Biochemist: Which surface does this minibinder cover on its target, the Amphi-Trp domain-containing protein from Halobacteria?

The target sequence is: MAEAGTDPTVIESLAVTTEDVVAAVEASDRDRRDAVLRVTPPFSPRMRARLHVEGGEGTYEGPEPIHVEPRAFVSDDVPRFPGRGAERWRSSVRDALQKRVILDTCSGRLTVRVSYLG

The starting binder, 65 residues long, is: MIKKIAEKVVEKFEKDDLRRYLKEGNYKMIKDHIFIIYIAAGIDPPDYLSEEELQQFIKELKKLV

Co-folded model of the target and the binder:
Amino acid sequence: MAEAGTDPTVIESLAVTTEDVVAAVEASDRDRRDAVLRVTPPFSPRMRARLHVEGGEGTYEGPEPIHVEPRAFVSDDVPRFPGRGAERWRSSVRDALQKRVILDTCSGRLTVRVSYLG
Amino acid sequence: MIKKIAEKVVEKFEKDDLRRYLKEGNYKMIKDHIFIIYIAAGIDPPDYLSEEELQQFIKELKKLV
């Protein structure tokens, strides 16, 4: 069977919570964790991206999940986490969320829309 | 506080991953997940967890996964 859900190019949009993106960017900027947003198969046109920490992956029977760097969701203008004034910085991240993100998949790069929840 | 943080970890992250970390004794990954939940809550994460605190987190996580 050309197994349903194995082709990442069917993805048209991601839903992700704003909280997850902000937390992932902060964690990544602090260099303490390999925080990413993960899109887990089976793939369909509307997917959810969820907070994930790289480094303890299990064995995948089907296609591998897609990991998206947190800063892929945020414009280049947002400076690195400052350590001070964190709430103002978090607000700037929320104001800089991008409507589209490029996914690097085994089938190539594709641009998808992003819906930010919360 | 420890119980609420553990509940949030299970809410935010995949149970299959958490079960694997617990089974393998991958306490670095457990600590990493705790750290990120503090960040998500807007609370400065502690630089350090005592062994007692870590074991309390592990106990609570095992109940939830």

Structural biologist: It covers one side of a helix, the neighbouring strands and nearby loops, a surface that mixes charged and nonpolar side chains. All structures and binding outcomes here are computed predictions, with no experimental measurement behind them. Each candidate is made from the best design so far, called the reference, and compared with it.

Biochemist: What happens with binder Ile43 to Leu?

Structural biologist: The modelled interaction is essentially unchanged. Neither side chain keeps up a contact with the target from this loop position, and the starting design remains the reference.

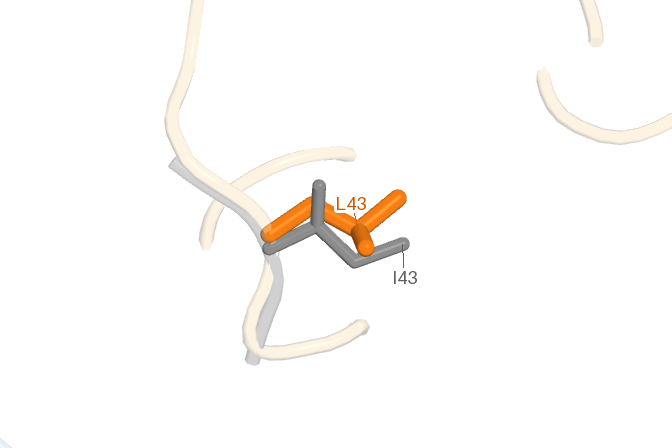
Binder Ile43 to Leu, with the old side chain gray and the new one orange; target residues, blue in close-ups, are too distant to appear here. Only one of the repeated predictions is pictured each time, with dashes for its possible hydrogen bonds; the text counts only contacts that most of the models share.

Biochemist: And Lys12 to Ser, in the binder's first helix?

Structural biologist: That weakens the modelled interaction, so lysine stays. Lys12 forms salt bridges with target Glu19 and Asp20, plus a backbone hydrogen bond to target Arg50. Serine only grazes the surface, and probably lacks both the reach and the charge for that acidic patch. Binder Lys8 picks up a bridge to Glu19, while binder Ile39 loses touch with target Ala23.

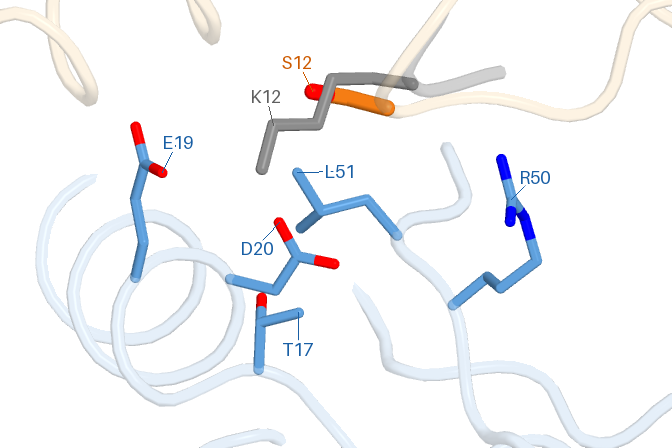
Binder Lys12 to Ser, with target Glu19, Asp20, Arg50 and Leu51.

Biochemist: What about Met29 to Glu, in the binder's third helix?

Structural biologist: The modelled interaction gets far weaker, and the substitution is dropped. Methionine rests against target Val53 and Gly55. With glutamate, the binder cannot be placed reliably, so its contacts are unknown. A plausible cause is the cost of putting a charge against a nonpolar patch.

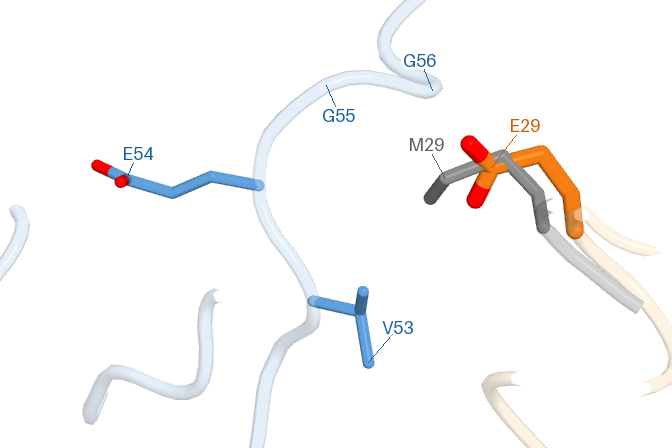
Binder Met29 to Glu, with target Val53, Glu54, Gly55 and Gly56.

Biochemist: How does binder Glu14 to Asp fare?

Structural biologist: It strengthens the modelled interaction, and this candidate becomes the reference. The loop residue switches its salt bridge from target Arg50 to target Arg38, while binder Lys12 loses its backbone hydrogen bond to Arg50. Aspartate carries the same charge on a shorter side chain, which may suit the local geometry better.

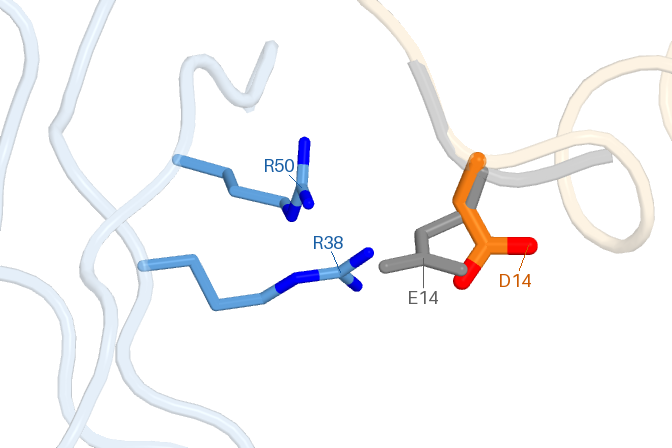
Binder Glu14 to Asp, with target Arg38 and Arg50.

Biochemist: What does binder Asp44 to Ser do?

Structural biologist: It leaves the modelled interaction about level, and the reference stands. Aspartate in this loop pairs with target Arg30, whereas serine has no lasting partner. That salt bridge, at least as aspartate makes it, seems to contribute little.

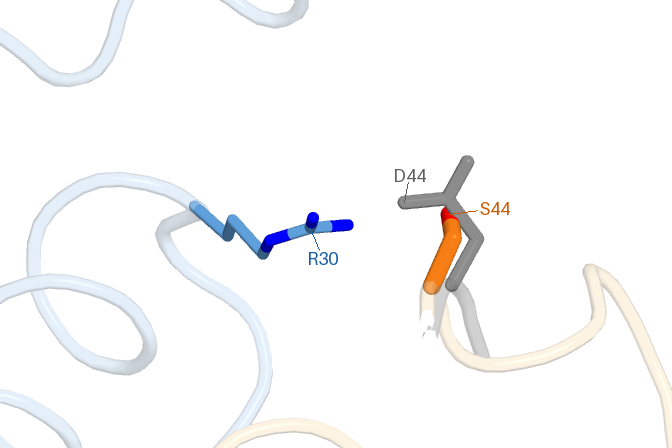
Binder Asp44 to Ser, with target Arg30.

Biochemist: And binder Met29 to Val?

Structural biologist: The modelled interaction weakens, so methionine is retained. It lies against target Val53 in the reference, but valine merely brushes that residue and target Gly55 and Gly56. Taken with the glutamate result, this suggests that the position needs length as well as nonpolar character.

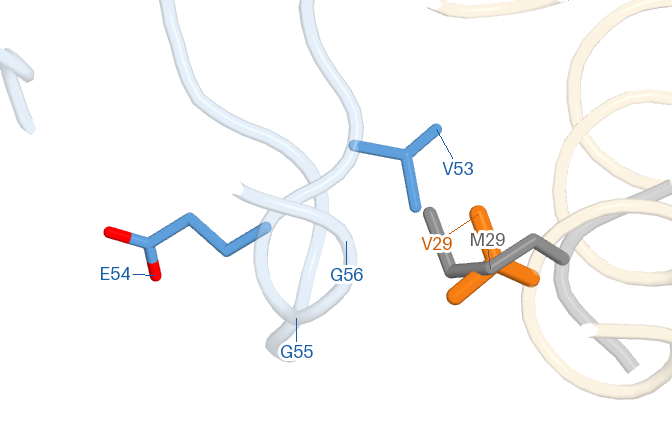
Binder Met29 to Val, with target Val53, Glu54, Gly55 and Gly56.

Biochemist: What comes of Phe13 to Trp, in the loop after the binder's first helix?

Structural biologist: A weaker modelled interaction, and the candidate is set aside. Phenylalanine sits on target Leu51, His52 and Val53, along a strand; tryptophan loses His52. Binder Lys12, Met29 and Ile36 gain some packing, but salt bridges disappear between binder Lys12 and target Glu19, and from binder Asp14 and Asp17 to target Arg38. The larger ring may shift how the binder sits.

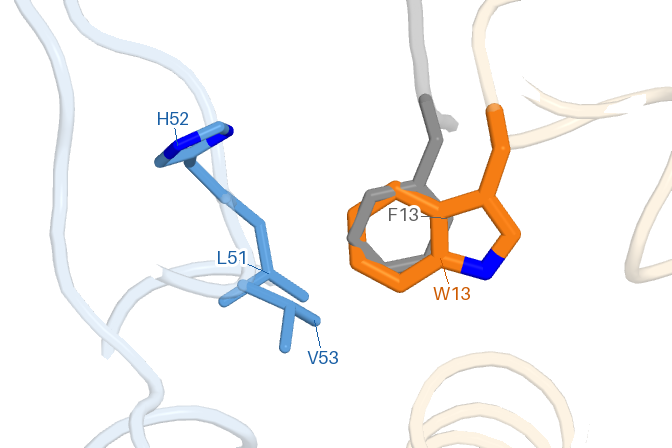
Binder Phe13 to Trp, with target Leu51, His52 and Val53.

Biochemist: How about Ile39 to His, in the binder's third helix?

Structural biologist: The modelled interaction comes out weaker, so isoleucine stays. It covers Ala23, Glu26 and Ala27 on the target helix. Histidine hydrogen bonds to Glu26 and leans on it and target Arg30, but leaves the alanines. Binder Glu11 also gains a backbone hydrogen bond to target Arg50. The new polar contacts apparently do not repay the lost nonpolar fit.

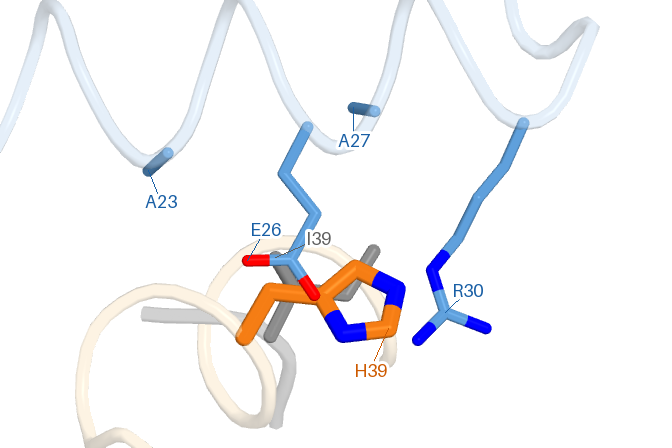
Binder Ile39 to His, with target Ala23, Glu26, Ala27 and Arg30.

Biochemist: And Gln55 to Glu, in the binder's fourth helix?

Structural biologist: There is no real change in the modelled interaction, and the reference is kept. Neither residue engages the target consistently, so the added charge has no evident partner there.

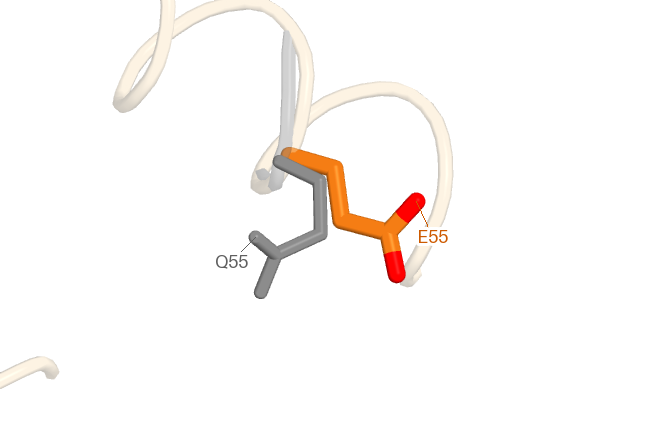
Binder Gln55 to Glu, with no target residue near enough to draw.

Biochemist: What follows from Asp17 to Met, in the binder's second helix?

Structural biologist: The modelled interaction holds about steady, and the substitution is not adopted. Methionine finds no stable contact, and target Arg38 loses its bridges to binder positions 17 and 14. Binder Lys12 also parts from target Glu19, and binder Phe13 from target His52. Gains elsewhere may compensate: binder Met29 meets target Gly55, binder Ile36 meets target Leu51, and binder Asp32 pairs with target Arg32.

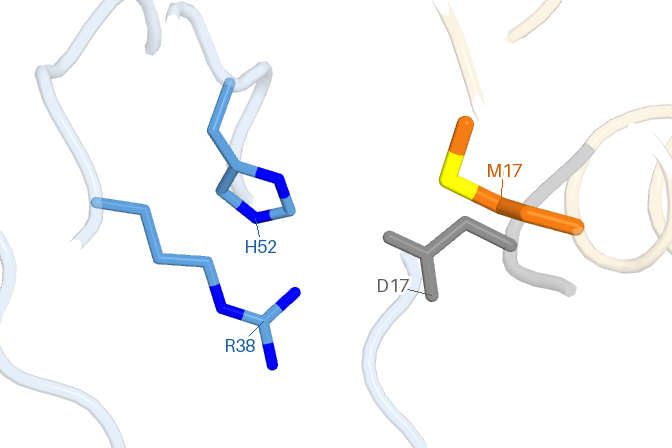
Binder Asp17 to Met, with target Arg38 and His52.

Biochemist: What about binder Asp44 to Glu?

Structural biologist: The modelled interaction gets stronger, so Glu44 joins Asp14 in the reference. The salt bridge to target Arg30 persists. Elsewhere, binder Glu11 gains a backbone hydrogen bond to target Arg50, and binder Lys12 settles against target Leu51. Since serine does about as well as aspartate, charge alone is an unlikely explanation. Glutamate's extra reach may let it hold the bridge while the binder seats better.

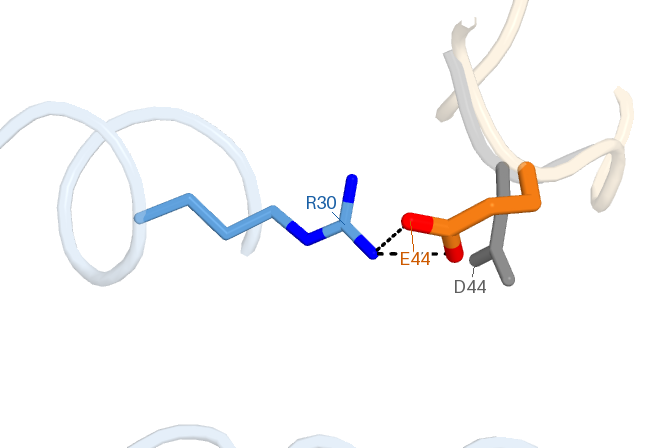
Binder Asp44 to Glu, with target Arg30.

Biochemist: And Ile37 to Ala, in the binder's third helix?

Structural biologist: This gives a stronger modelled interaction, and Ala37 is carried into the reference. Neither residue has a persistent target contact. Elsewhere, target Glu19 gains a salt bridge from binder Lys8 and packing from binder Lys12, but also has the like-charged binder Glu11 nearby. Binder Asp14 loses its bridge to target Arg38. The effect looks indirect, and these mixed changes do not clearly explain it.

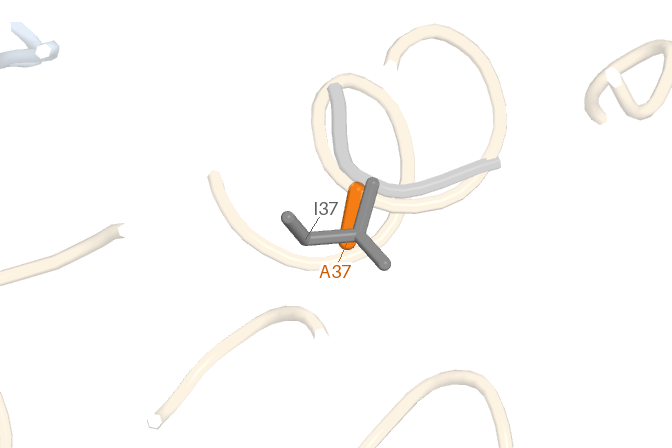
Binder Ile37 to Ala, with no target residue near enough to draw.

Biochemist: How does binder Phe13 to Tyr turn out?

Structural biologist: The modelled interaction becomes much weaker, and phenylalanine stays. Both rings lie on target Leu51, His52 and Val53, so the contacts do not account for the drop. One possibility is that tyrosine's hydroxyl is crowded or shielded from water without a bonding partner.

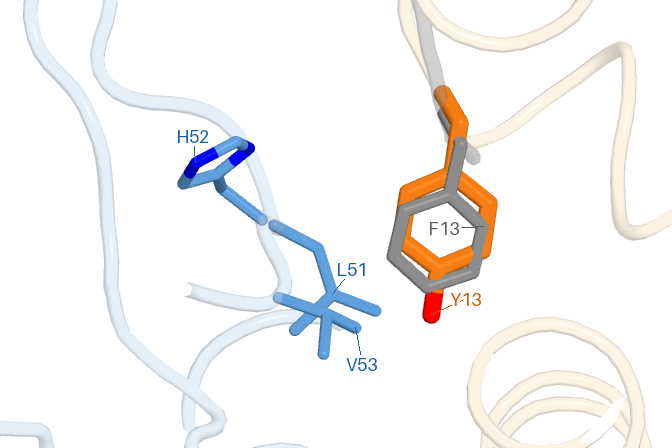
Binder Phe13 to Tyr, with target Leu51, His52 and Val53.

Biochemist: What does binder Phe13 to Trp do with Glu44 and Ala37 in place?

Structural biologist: It again weakens the modelled interaction and is not kept. Tryptophan touches target Leu51 and Val53 and adds a hydrogen bond to the Leu51 backbone, but gives up target His52. Binder Ile36 reaches Val53, binder Lys12 stops packing against target Glu19, and binder Glu11 loses both its closeness to Glu19 and its bond to target Arg50. Both replacement rings are bigger than phenylalanine and carry a polar group, which this site seems to tolerate poorly.

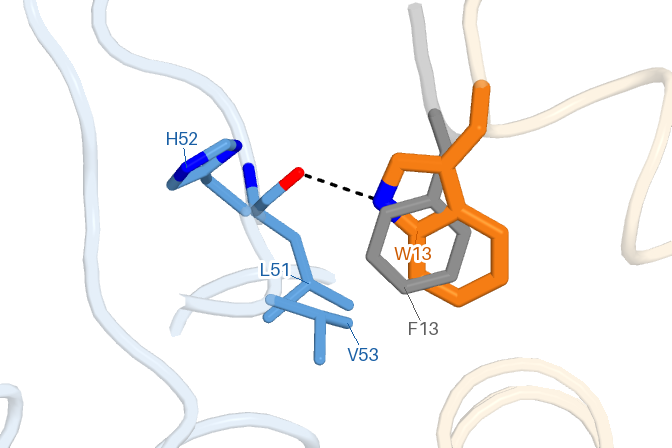
Binder Phe13 to Trp, alongside target Leu51, His52 and Val53.

Biochemist: And binder Lys12 to Met?

Structural biologist: The modelled interaction is weaker, so the reference keeps lysine. Its chain lies against target Glu19 and Leu51 while its charged tip bridges to target Glu19 and Asp20. Methionine is nearly as long, yet only skims the target. With serine also falling short, the positive charge appears to matter.

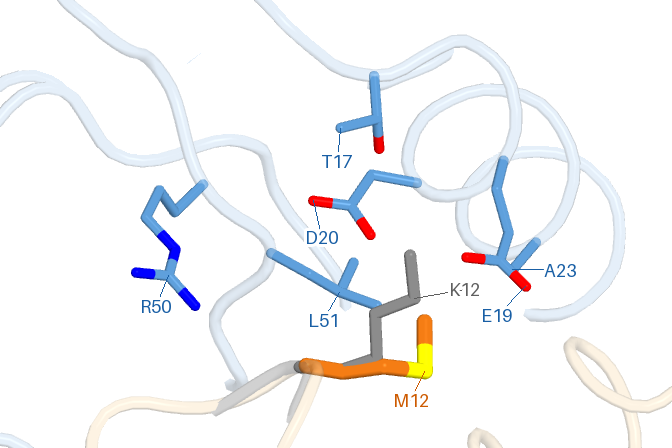
Binder Lys12 to Met, with target Glu19, Asp20, Ala23, Arg50 and Leu51.

Biochemist: What happens with Ala40 to Asn, in the binder's third helix?

Structural biologist: The modelled interaction stays much the same, and alanine remains. It has only glancing contact with target Glu19 and Ala23. Asparagine rests on Ala23 and hydrogen bonds to the Glu19 backbone and target Asp20. Meanwhile, binder Glu44 gains a bridge to target Arg84 but nears the like-charged target Glu26, and Glu19 loses its bridge from binder Lys8 and packing from binder Lys12. Gains and losses may cancel.

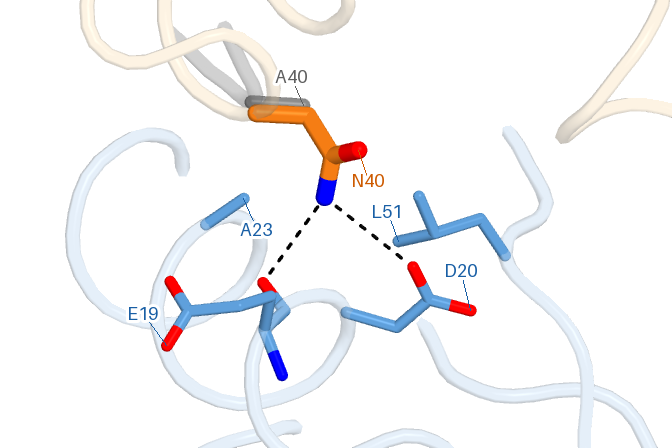
Binder Ala40 to Asn, with target Glu19, Asp20, Ala23 and Leu51.

Biochemist: How about Tyr21 to Gln, in the binder's second helix?

Structural biologist: The modelled interaction hardly moves, leaving the reference as it is. Tyrosine lies against target Gly56, whereas glutamine hydrogen bonds to its backbone, and binder Arg20 adds contacts with target Glu57. This target loop seems to accept either arrangement.

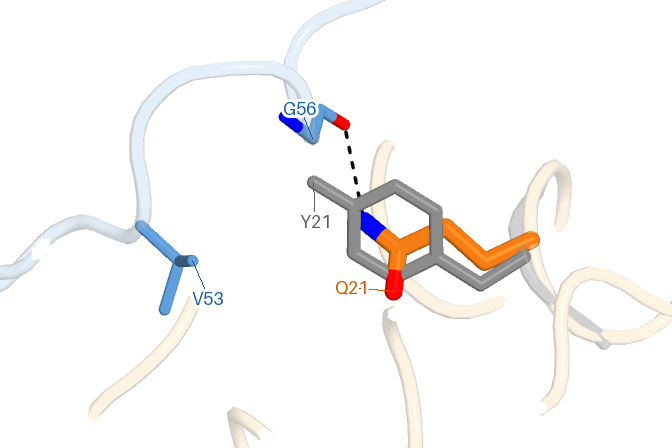
Binder Tyr21 to Gln, with target Val53 and Gly56.

Biochemist: Which candidate ranks highest overall?

Structural biologist: The one combining Glu14 to Asp, Asp44 to Glu and Ile37 to Ala. Its modelled interaction is far stronger than the starting design's, and its interface is predicted with confidence.

Its sequence is: MIKKIAEKVVEKFDKDDLRRYLKEGNYKMIKDHIFIAYIAAGIEPPDYLSEEELQQFIKELKKLV

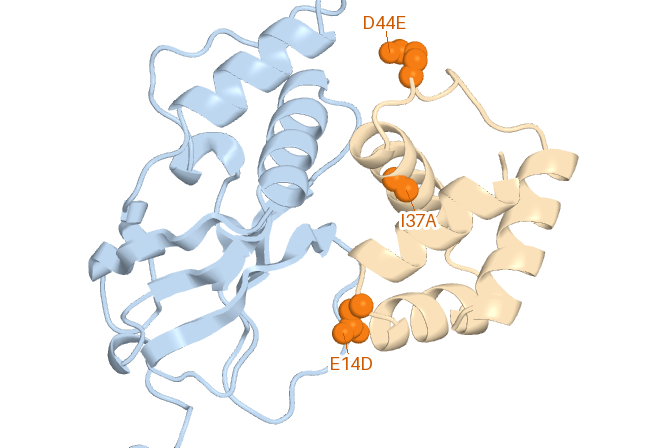
The whole final complex, with the target pale blue, the binder pale orange and the side chains that differ from the start as orange spheres.

Biochemist: So what does this target want from a binder?

Structural biologist: The predictions favor nonpolar packing flanked by matched charges. The packing comes from binder Phe13 on target Leu51, His52 and Val53, the long binder Met29 on target Val53 and Gly55, and binder Ile39 over target Ala23 and Ala27. Among the charges, they favor binder Lys12 facing target Glu19 and Asp20, and glutamate over aspartate at binder position 44, facing target Arg30. They also prefer the smaller Asp14 and Ala37 in the binder, though neither holds a steady target contact in the best design.

The substitutions to avoid in the binder are larger or more polar rings at 13, an acidic or short side chain at 29, histidine at 39 and loss of the positive charge at 12. Binder positions 17, 21, 40, 43 and 55 tolerate the substitutions tried, and an added hydrogen bond is no guarantee of stronger predicted binding.